Researcher: How does an antibody grip a surface where an exposed phenylalanine sits among acidic and basic side chains? That is the problem posed by this bacterial OB-fold domain-containing protein from Pasteurellaceae.

Target: MKKLTVLSTLAAATLLAACSQPTSQNQTFGANTTSIVTVAQAKSSHDDSRVTLEGKILRQVDNDEYIFADATGDIKIEIDDHVWNGLNVTPNDKIRIQGKLDKETFHSSIDVYTVEKAQ

Starting Fv: VH: QVELVQSGAEVKKPGESLKISCKGSGYTFTDEFIGWVRQAPGKGLEWMGIISPEKGATRYSPSFQGQVTISADKSISTAYLQWSSLKASDTAMYYCATFKWPSNSLVYWGQGTLVTVSS VL: DIALTQPASVSGSPGQSITISCTGTSSGGEKLGYFSWYQQHPGKAPKLMIYDASQRASGVSNRFSGSKSGNTASLTISGLQAEDEADYYCSSTPKKSVDLVFGGGTKLTVL

Backbone model:
Amino acid sequence: MKKLTVLSTLAAATLLAACSQPTSQNQTFGANTTSIVTVAQAKSSHDDSRVTLEGKILRQVDNDEYIFADATGDIKIEIDDHVWNGLNVTPNDKIRIQGKLDKETFHSSIDVYTVEKAQ
Amino acid sequence: QVELVQSGAEVKKPGESLKISCKGSGYTFTDEFIGWVRQAPGKGLEWMGIISPEKGATRYSPSFQGQVTISADKSISTAYLQWSSLKASDTAMYYCATFKWPSNSLVYWGQGTLVTVSS
Amino acid sequence: DIALTQPASVSGSPGQSITISCTGTSSGGEKLGYFSWYQQHPGKAPKLMIYDASQRASGVSNRFSGSKSGNTASLTISGLQAEDEADYYCSSTPKKSVDLVFGGGTKLTVL
């Protein structure tokens, strides 16, 4: 997924003067499965942190809201219809989610933007 | 074993101040919220409010906003409920309980503190 | 504004099943979630029986079950026993808040 491969910043006007080719700064943007955290670790992360977790959806609690769990605990997650992208899961399926942590005074949740089966 | 032990019964006159306590043990006190519940004699349960012992943040039921003060001292694993000027209508049983997120349920309850306010 | 309505009382004979309803209403259109049920014997603190509408709390007999349809939660007690005689309270919170509300309570009598 190279949405920013040649992001316009590289073509910004400053490139006319200095930055003709930031070719050496290549860093792949994509799924980062090596930064998987537990639910407990996610709960101690800063607000707006991007997190990747593996676990199971135990139940649905509202239209777009679910209880997600791993061995360390559970947390509410929000998955909009379009994020499912046709994926069908059961409580027995292990899944991987990526999302943004939304911390509030008395509760935290994850706004999920990626869901996939983790096998 | 999680345990919440509340201070003993109180007999007071209108206009007096009062601070009752709820001491937690058997768990990390700052990991759970503490809620307070009132039950007037022969009546049902009424939600009063919640505190995060870790942060000291509180949220009150509208019916009790400005009527009581909820506080905690995490160094001694104790939550408090306090009145600056008691009324006869404050006569009730008062419970503390652990408030568990994300289920928003009251899991472990103290034994209750009976407060009697009579002229 | 949110309110939870329960019947004032229900009764049943030993061995029967009974159901206690808890119907939520809101004047601002707030959606209710996180229904829980509490049992209270005379002179004792309440005890959590059901959370998340249908999940049994630790140590609670499988004779107790919960369900939800729309804004109505139900507690069902099967194989009714004398010790089930108690007051039962439901609770709920609005979506996105911790402003817990209790129902008025239901007295269960076992005849």
């Amino acid at each position: 997924m190279k949405k920013l491969t040649v992001l316009s910043t590289l073509a910004a006007a400053t490139l006319l003067a200095a930055c003709s080719q930031p070719t050496s700064q290549n860093q792949t943007f994509g799924a980062n499965t090596t930064s998987i955290v537990t639910v407990a670790q996610a709960k101690s992360s800063h607000d707006d942190s991007r997190v990747t977790l593996e676990g199971k959806i135990l139940r649905q609690v509202d239209n777009d809201e679910y209880i997600f769990a791993d061995a360390t605990g559970d947390i509410k997650i929000e998955i909009d219809d379009h994020v499912w992208n046709g994926l069908n899961v059961t409580p027995n399926d292990k899944i991987r989610i990526q999302g943004k942590l939304d911390k509030e005074t008395f509760h935290s949740s994850i706004d999920v933007y990626t869901v996939e089966k983790a096998q | 074993q999680v345990e919440l032990v509340q201070s003993g019964a109180e007999v007071k006159k209108p206009g007096e101040s009062l601070k009752i306590s709820c001491k937690g043990s058997g768990y990390t006190f700052t990991d759970e919220f503490i809620g307070w519940v009132r039950q007037a004699p022969g009546k049902g349960l009424e939600w009063m409010g919640i505190i995060s012992p870790e942060k000291g943040a509180t949220r009150y039921s509208p019916s009790f906003q400005g009527q009581v003060t909820i506080s905690a001292d995490k160094s001694i694993s104790t939550a408090y409920l306090q009145w600056s000027s008691l009324k006869a209508s404050d006569t009730a049983m008062y419970y503390c309980a652990t408030f568990k997120w994300p289920s928003n349920s009251l899991v472990y309850w103290g034994q209750g503190t009976l407060v009697t306010v009579s002229s | 504004d949110i309110a939870l309505t329960q019947p004032a009382s229900v009764s049943g004979s030993p061995g029967q099943s009974i159901t206690i309803s808890c119907t939520g209403t809101s004047s601002g259109g707030e959606k209710l979630g996180y229904f829980s049920w509490y049992q209270q014997h005379p002179g004792k603190a309440p005890k959590l029986m059901i959370y998340d509408a249908s999940q049994r709390a630790s140590g609670v007999s499988n004779r107790f079950s919960g369900s939800k349809s729309g804004n109505t939660a139900s507690l069902t007690i099967s194989g009714l026993q004398a010790e089930d005689e108690a007051d039962y309270y439901c609770s709920s919170t609005p979506k996105k808040s911790v402003d817990l509300v209790f129902g008025g309570g239901t007295k269960l009598t076992v005849l």

Modeller: The structures and every shift in binding come from computation, not measurement. Numbering is sequential along each chain; binder residues carry VH or VL, and all others are the target's. Initially, VH F33, VH I50, VH R59 and VL V98 surround F106, on a target loop. VL D52 forms a salt bridge with target R59, and VL K31 and VL K95 pair with D62.

Researcher: VH E32 has no stable contact, and VH S52 grazes F106. True or false: VH E32Y with VH S52D would cost some binding.

Modeller: False; binding is predicted to rise, and this mutant becomes the running best. VH D52 packs against F106 and pairs with K2, which VH Y32 brushes. Salt bridges also appear from VH K100 to D74 and VL K95 to E65. Better charge pairing may explain the gain, but neither mutation can be credited alone.

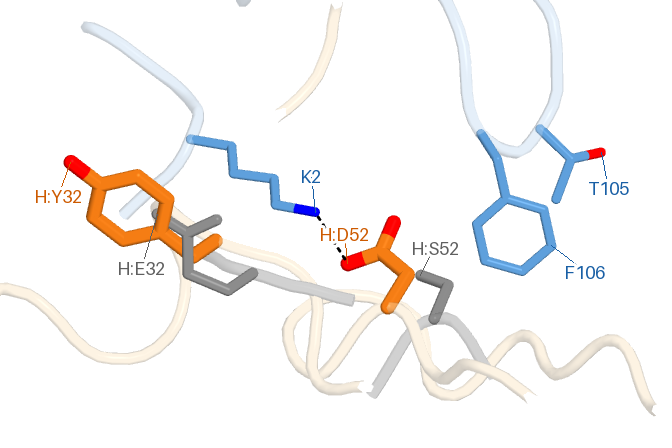
VH S52D and VH E32Y near K2, T105 and F106, with old side chains gray, new ones orange and target residues blue. The close-ups each come from a single predicted structure, whose polar contacts are dashed; a bond that most other predictions lack is treated as absent in the text.

Researcher: VH W101, in CDR-H3, rests against K43, H107 and S108. Does VH W101S retain, exceed or fall short of the running best's binding?

Modeller: It exceeds it in the prediction and is carried forward. The pose shifts, and serine only skims K43, D74, F106 and H107. Perhaps the bulky indole fits this polar patch poorly.

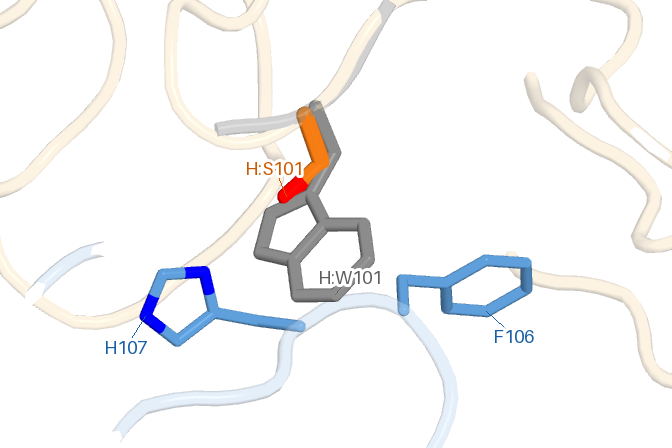
VH W101S near F106 and H107, with the old binder laid onto the new pose.

Researcher: VH K100 pairs with D74, and VL V98 lies against F106. I'm thinking about VH K100S with VL V98Y. Worth it?

Modeller: Probably not; binding is predicted to fall. In a shifted pose, VH S100 brushes L4 and V6, while VL Y98 meets H107. Losing either the salt bridge or the F106 packing could be responsible.

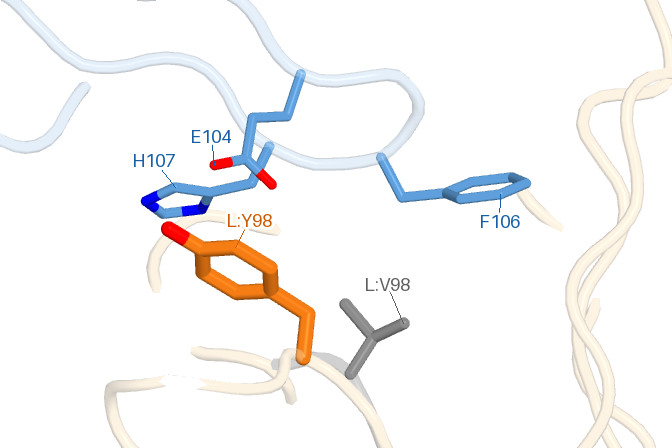
VL V98Y near E104, F106 and H107.

Researcher: Is VH K100Y, replacing only that partner of D74, neutral for binding?

Modeller: No, it is predicted to be very detrimental. Tyrosine hydrogen-bonds to D74, and the pose moves, adding VL contacts with E65 and K76. A neutral hydroxyl probably cannot replace a positive charge beside this carboxylate.

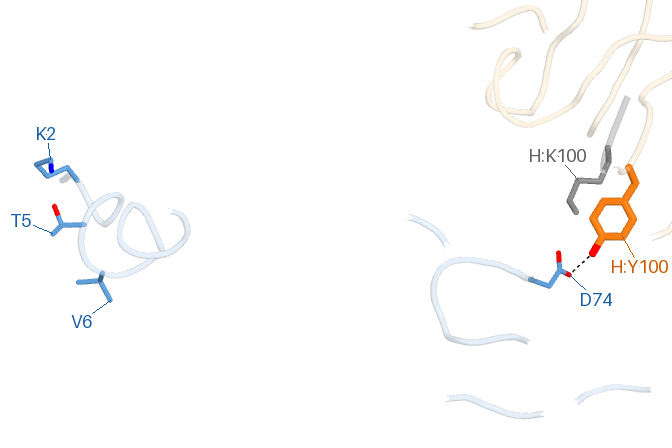
VH K100Y near K2, T5, V6 and D74.

Researcher: Another mutant combines VH K100Y, VH S101E and VL G29V. The lysine pairs with D74, the serine skims the patch around H107, and the glycine has no stable contact. Would dropping it mean missing a better binder?

Modeller: No, drop it; computed binding declines. The pose shifts, VH Y100 hydrogen-bonds to D74, and VH E101 hydrogen-bonds to H107 and the S108 backbone. The missing salt bridge plausibly outweighs these additions, though the three effects are entangled.

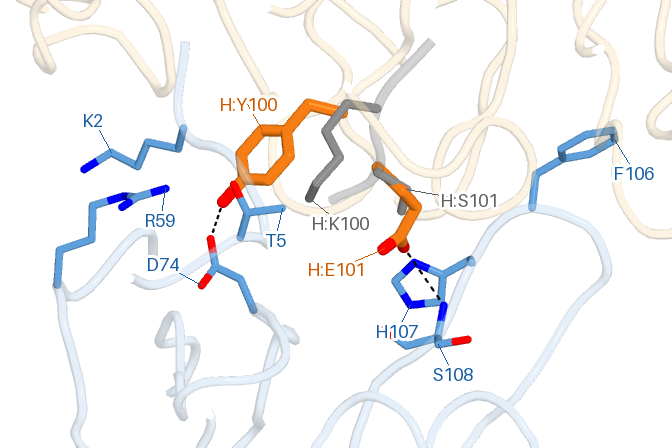
VH S101E and VH K100Y with nearby target residues including D74, H107 and S108.

Researcher: VL Y51, in the framework, just reaches target R59. True or false: VL Y51V would cost some binding.

Modeller: True, a loss is predicted. Valine has no lasting contact, and VL D52 stops packing against target R59, although contacts form elsewhere. The tyrosine may help hold that arginine in place.

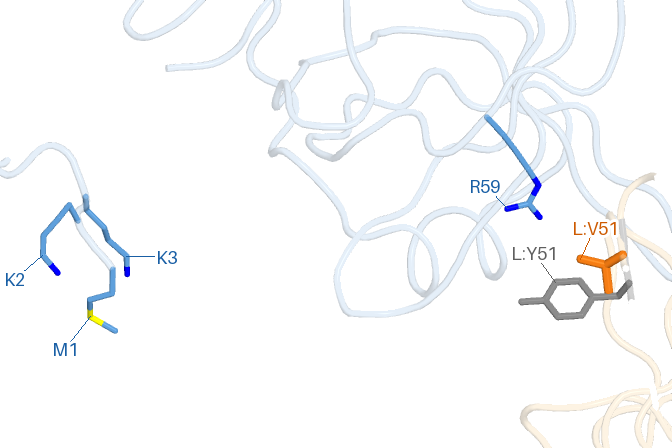
VL Y51V near target M1, K2, K3 and R59.

Researcher: VH L106, in CDR-H3, makes no consistent target contact. Does VH L106D match, beat or trail the running best?

Modeller: It trails far behind in predicted binding. No reliable pose emerges, so contacts cannot explain why. Possibly a charge here disrupts hydrophobic packing that supports the loop.

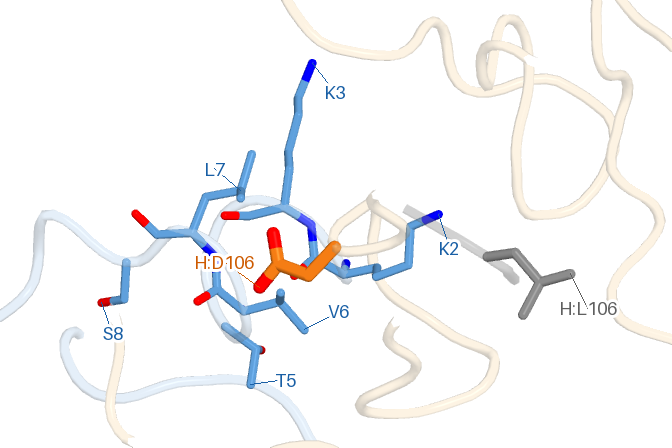
VH L106D laid onto the earlier design's pose, near K2, K3 and T5 through S8.

Researcher: VH I51 in CDR-H2 grazes F106, while VH Y108 in CDR-H3 has no regular target partner. Is VH I51W with VH Y108L worth it?

Modeller: Probably not; weaker binding is expected. Tryptophan still only grazes F106, and leucine gains no partner, so the contacts leave this loss unexplained.

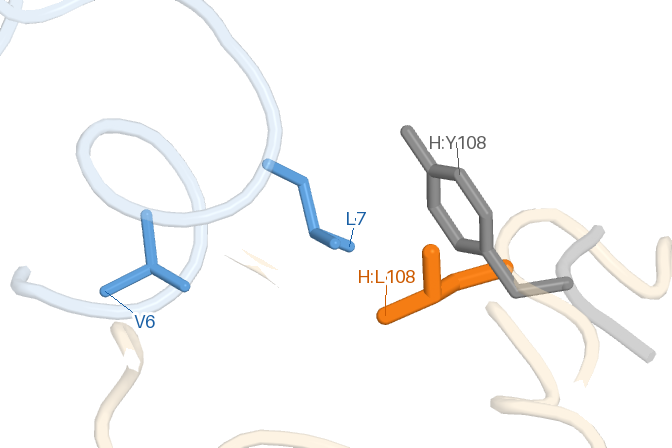
VH Y108L near V6 and L7.

Researcher: VH Y32 now lacks a stable contact, VH I50 lies against F106, and VH S101 skims K43, D74, F106 and H107. Are VH Y32Q, VH I50M and VH S101E together neutral?

Modeller: No, they are predicted to be beneficial, and all three enter the running best. VH E101 forms a salt bridge with K43, packs against H107, and hydrogen-bonds to H107 and the S108 backbone. VH M50 stays on F106, and VH Q32 remains unengaged. Glutamate's fit to this basic, polar patch is the likeliest cause, though it is not isolated.

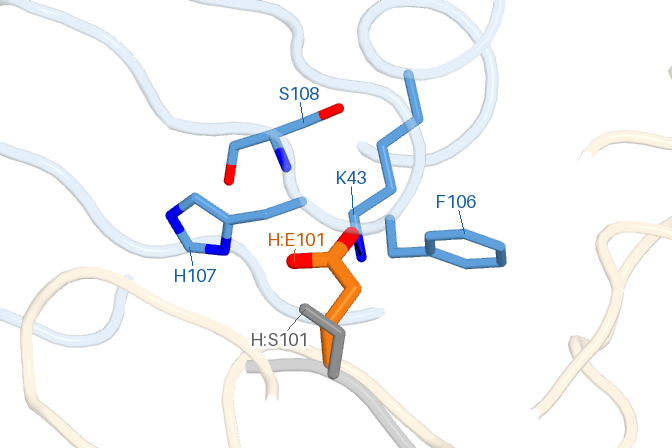
VH S101E near K43, F106, H107 and S108.

Researcher: VL A57, in CDR-L2, has no hold on the target. I'm tempted to drop VL A57P. Would I miss a better binder?

Modeller: No, modelled binding is about the same, so alanine stays. Proline makes no contact either, and the loop seems to tolerate it.

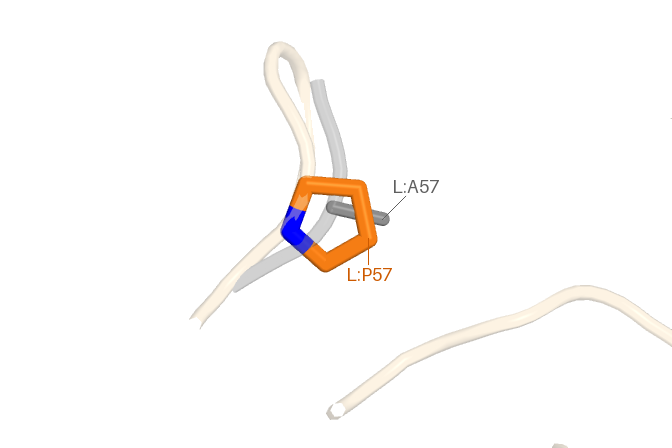
VL A57P, with no target residue close enough to draw.

Researcher: VH F33, in CDR-H1, presses against F106. True or false: VH F33M would sacrifice some binding.

Modeller: True, predicted binding drops. Methionine still meets F106, but a flexible chain probably complements that ring less well than another aromatic ring does.

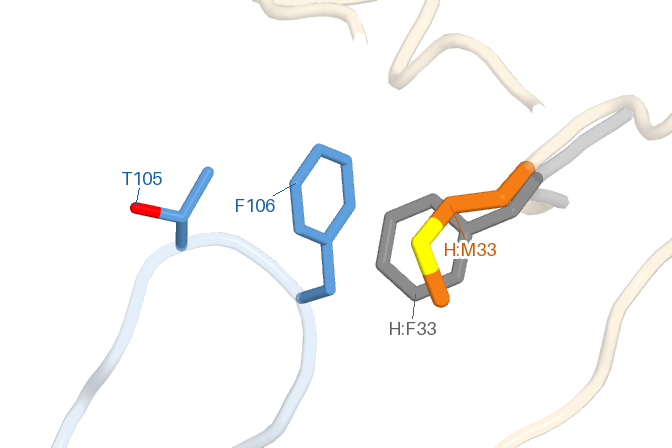
VH F33M near T105 and F106.

Researcher: VH D52 sits against F106, and VH F99 in CDR-H3 has no persistent target contact. Does VH D52S with VH F99Y retain, exceed or fall short of the running best's binding?

Modeller: It is predicted to fall far short. Serine only brushes F106, and tyrosine finds no partner. VH K100 loses its D74 salt bridge and VH E101 its H107 contacts, suggesting that one or both mutations disturb CDR-H3.

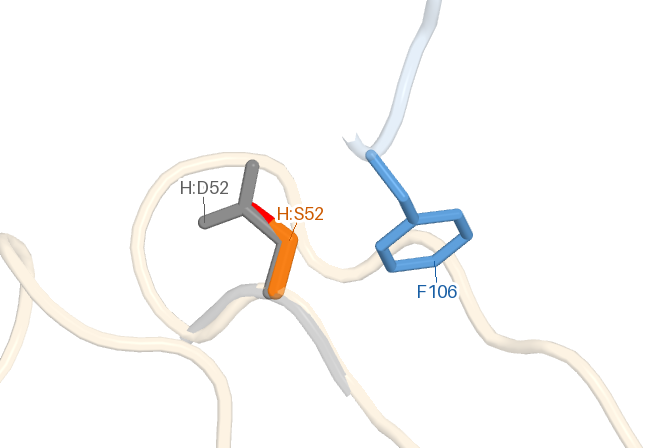
VH D52S near F106, with the old binder laid onto the new pose.

Researcher: In the running best, VH K100 still pairs with D74. Is VH K100Y worth it now that VH E101 is its neighbour?

Modeller: Probably not; a steep fall is predicted. Tyrosine again hydrogen-bonds to D74 in an altered pose. VH E101 trades K43 for K76, and VL K95 loses its bridge to D62. The lysine appears to keep the wider charge network aligned.

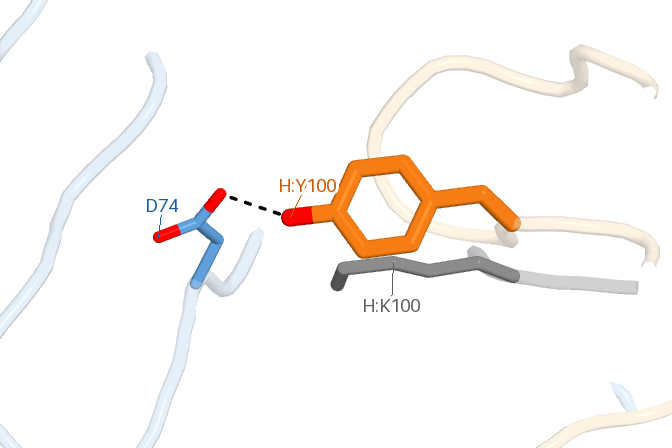
VH K100Y near D74.

Researcher: Is it neutral to combine VH K100Y, at that same salt bridge, with VL A57P, away from the target?

Modeller: No, computed binding suffers badly. Tyrosine hydrogen-bonds to D74 and leans on L4, while proline stays unengaged. The pose shifts and the K43 and D62 bridges go again, so proline apparently offers no rescue.

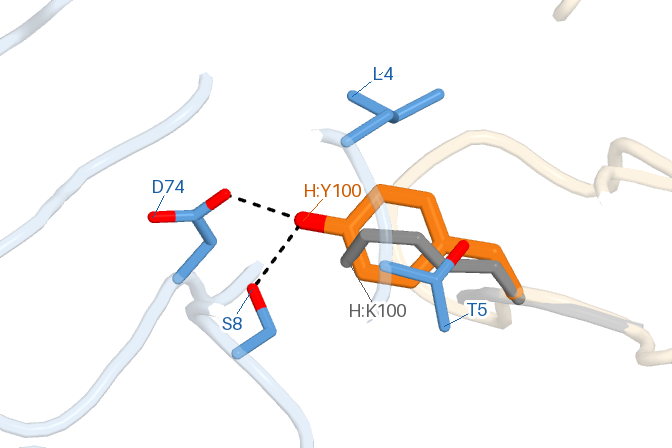
VH K100Y near L4, T5, S8 and D74, with the old binder laid onto the new pose.

Researcher: VH F99 has no stable target contact. If I drop the single mutant VH F99Y, am I missing a better binder?

Modeller: No, drop it; predicted binding declines sharply. Tyrosine gains no contact, while VH D52 loses its F106 packing and VH E101 its hold on H107. The added hydroxyl may upset packing within the binder, and it could account for much of the earlier loss alongside VH D52S.

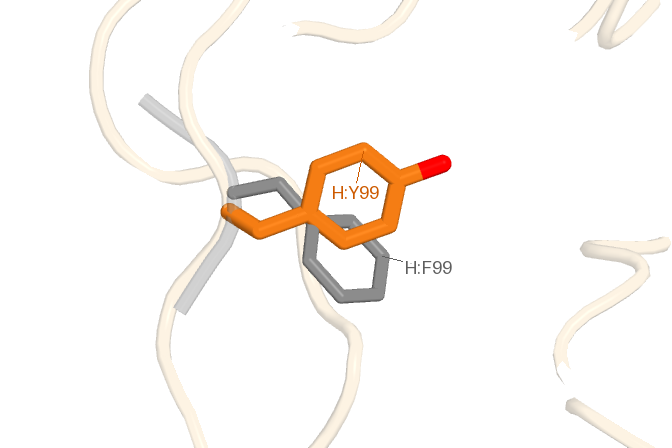
VH F99Y, with no target residue close enough to draw.

Researcher: VH M50 rests on F106, and VL G29 in CDR-L1 has no lasting contact. True or false: VH M50I with VL G29V would cost some binding.

Modeller: False; binding is predicted to stay about level, and the running best stands. Isoleucine also covers F106, and valine stays unengaged. Either hydrophobic residue seems adequate at VH 50, unless the two effects cancel.

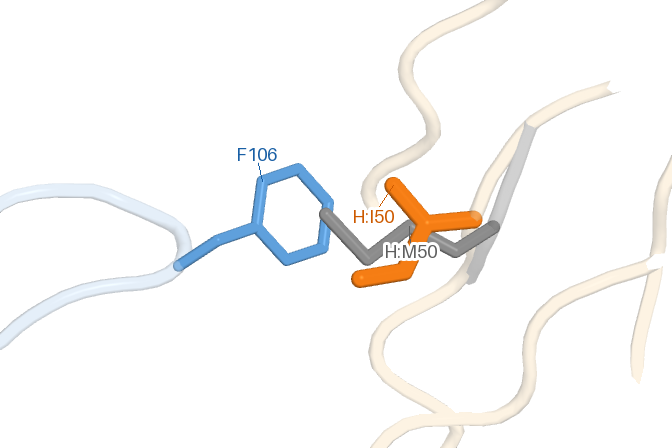
VH M50I near F106, with the old binder laid onto the new pose.

Researcher: Which design is best overall?

Modeller: The one carrying VH E32Q, VH I50M, VH S52D and VH W101E relative to the start. Its predicted binding is far better, and its interface is modelled with confidence.

Final Fv: VH: QVELVQSGAEVKKPGESLKISCKGSGYTFTDQFIGWVRQAPGKGLEWMGMIDPEKGATRYSPSFQGQVTISADKSISTAYLQWSSLKASDTAMYYCATFKEPSNSLVYWGQGTLVTVSS VL: DIALTQPASVSGSPGQSITISCTGTSSGGEKLGYFSWYQQHPGKAPKLMIYDASQRASGVSNRFSGSKSGNTASLTISGLQAEDEADYYCSSTPKKSVDLVFGGGTKLTVL

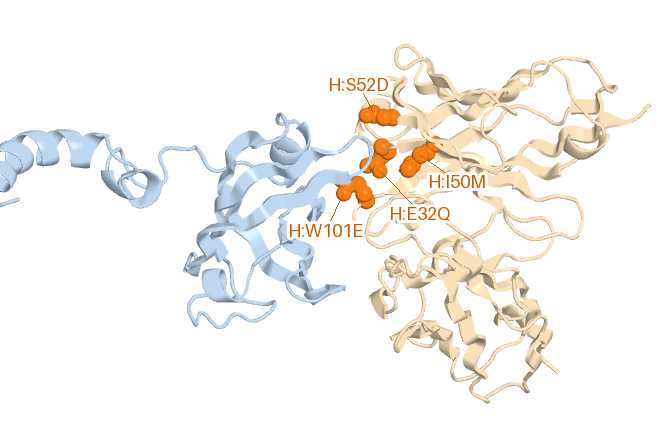
The final complex, with the target pale blue, the binder pale orange and side chains that differ from the start as orange spheres.

Researcher: What does this target want from a binder?

Modeller: The predictions favor enclosing F106 with an aromatic ring at VH 33 and methionine or isoleucine at VH 50, alongside VH D52, VH R59 and VL V98. In CDR-H3 they favor adjacent opposite charges: lysine at VH 100 for D74, and glutamate at VH 101 for K43, H107 and S108. VH P102 packs against I67, D74 and I75, while VL D52 and VL K95 pair with target R59 and D62 respectively.

They argue against tryptophan at VH 101 and against removing the charge at VH 100. They also favor keeping VH F99, VH L106 and VL Y51. These have little or no target contact, yet making either of the first two more polar, or shrinking the third, weakens predicted binding.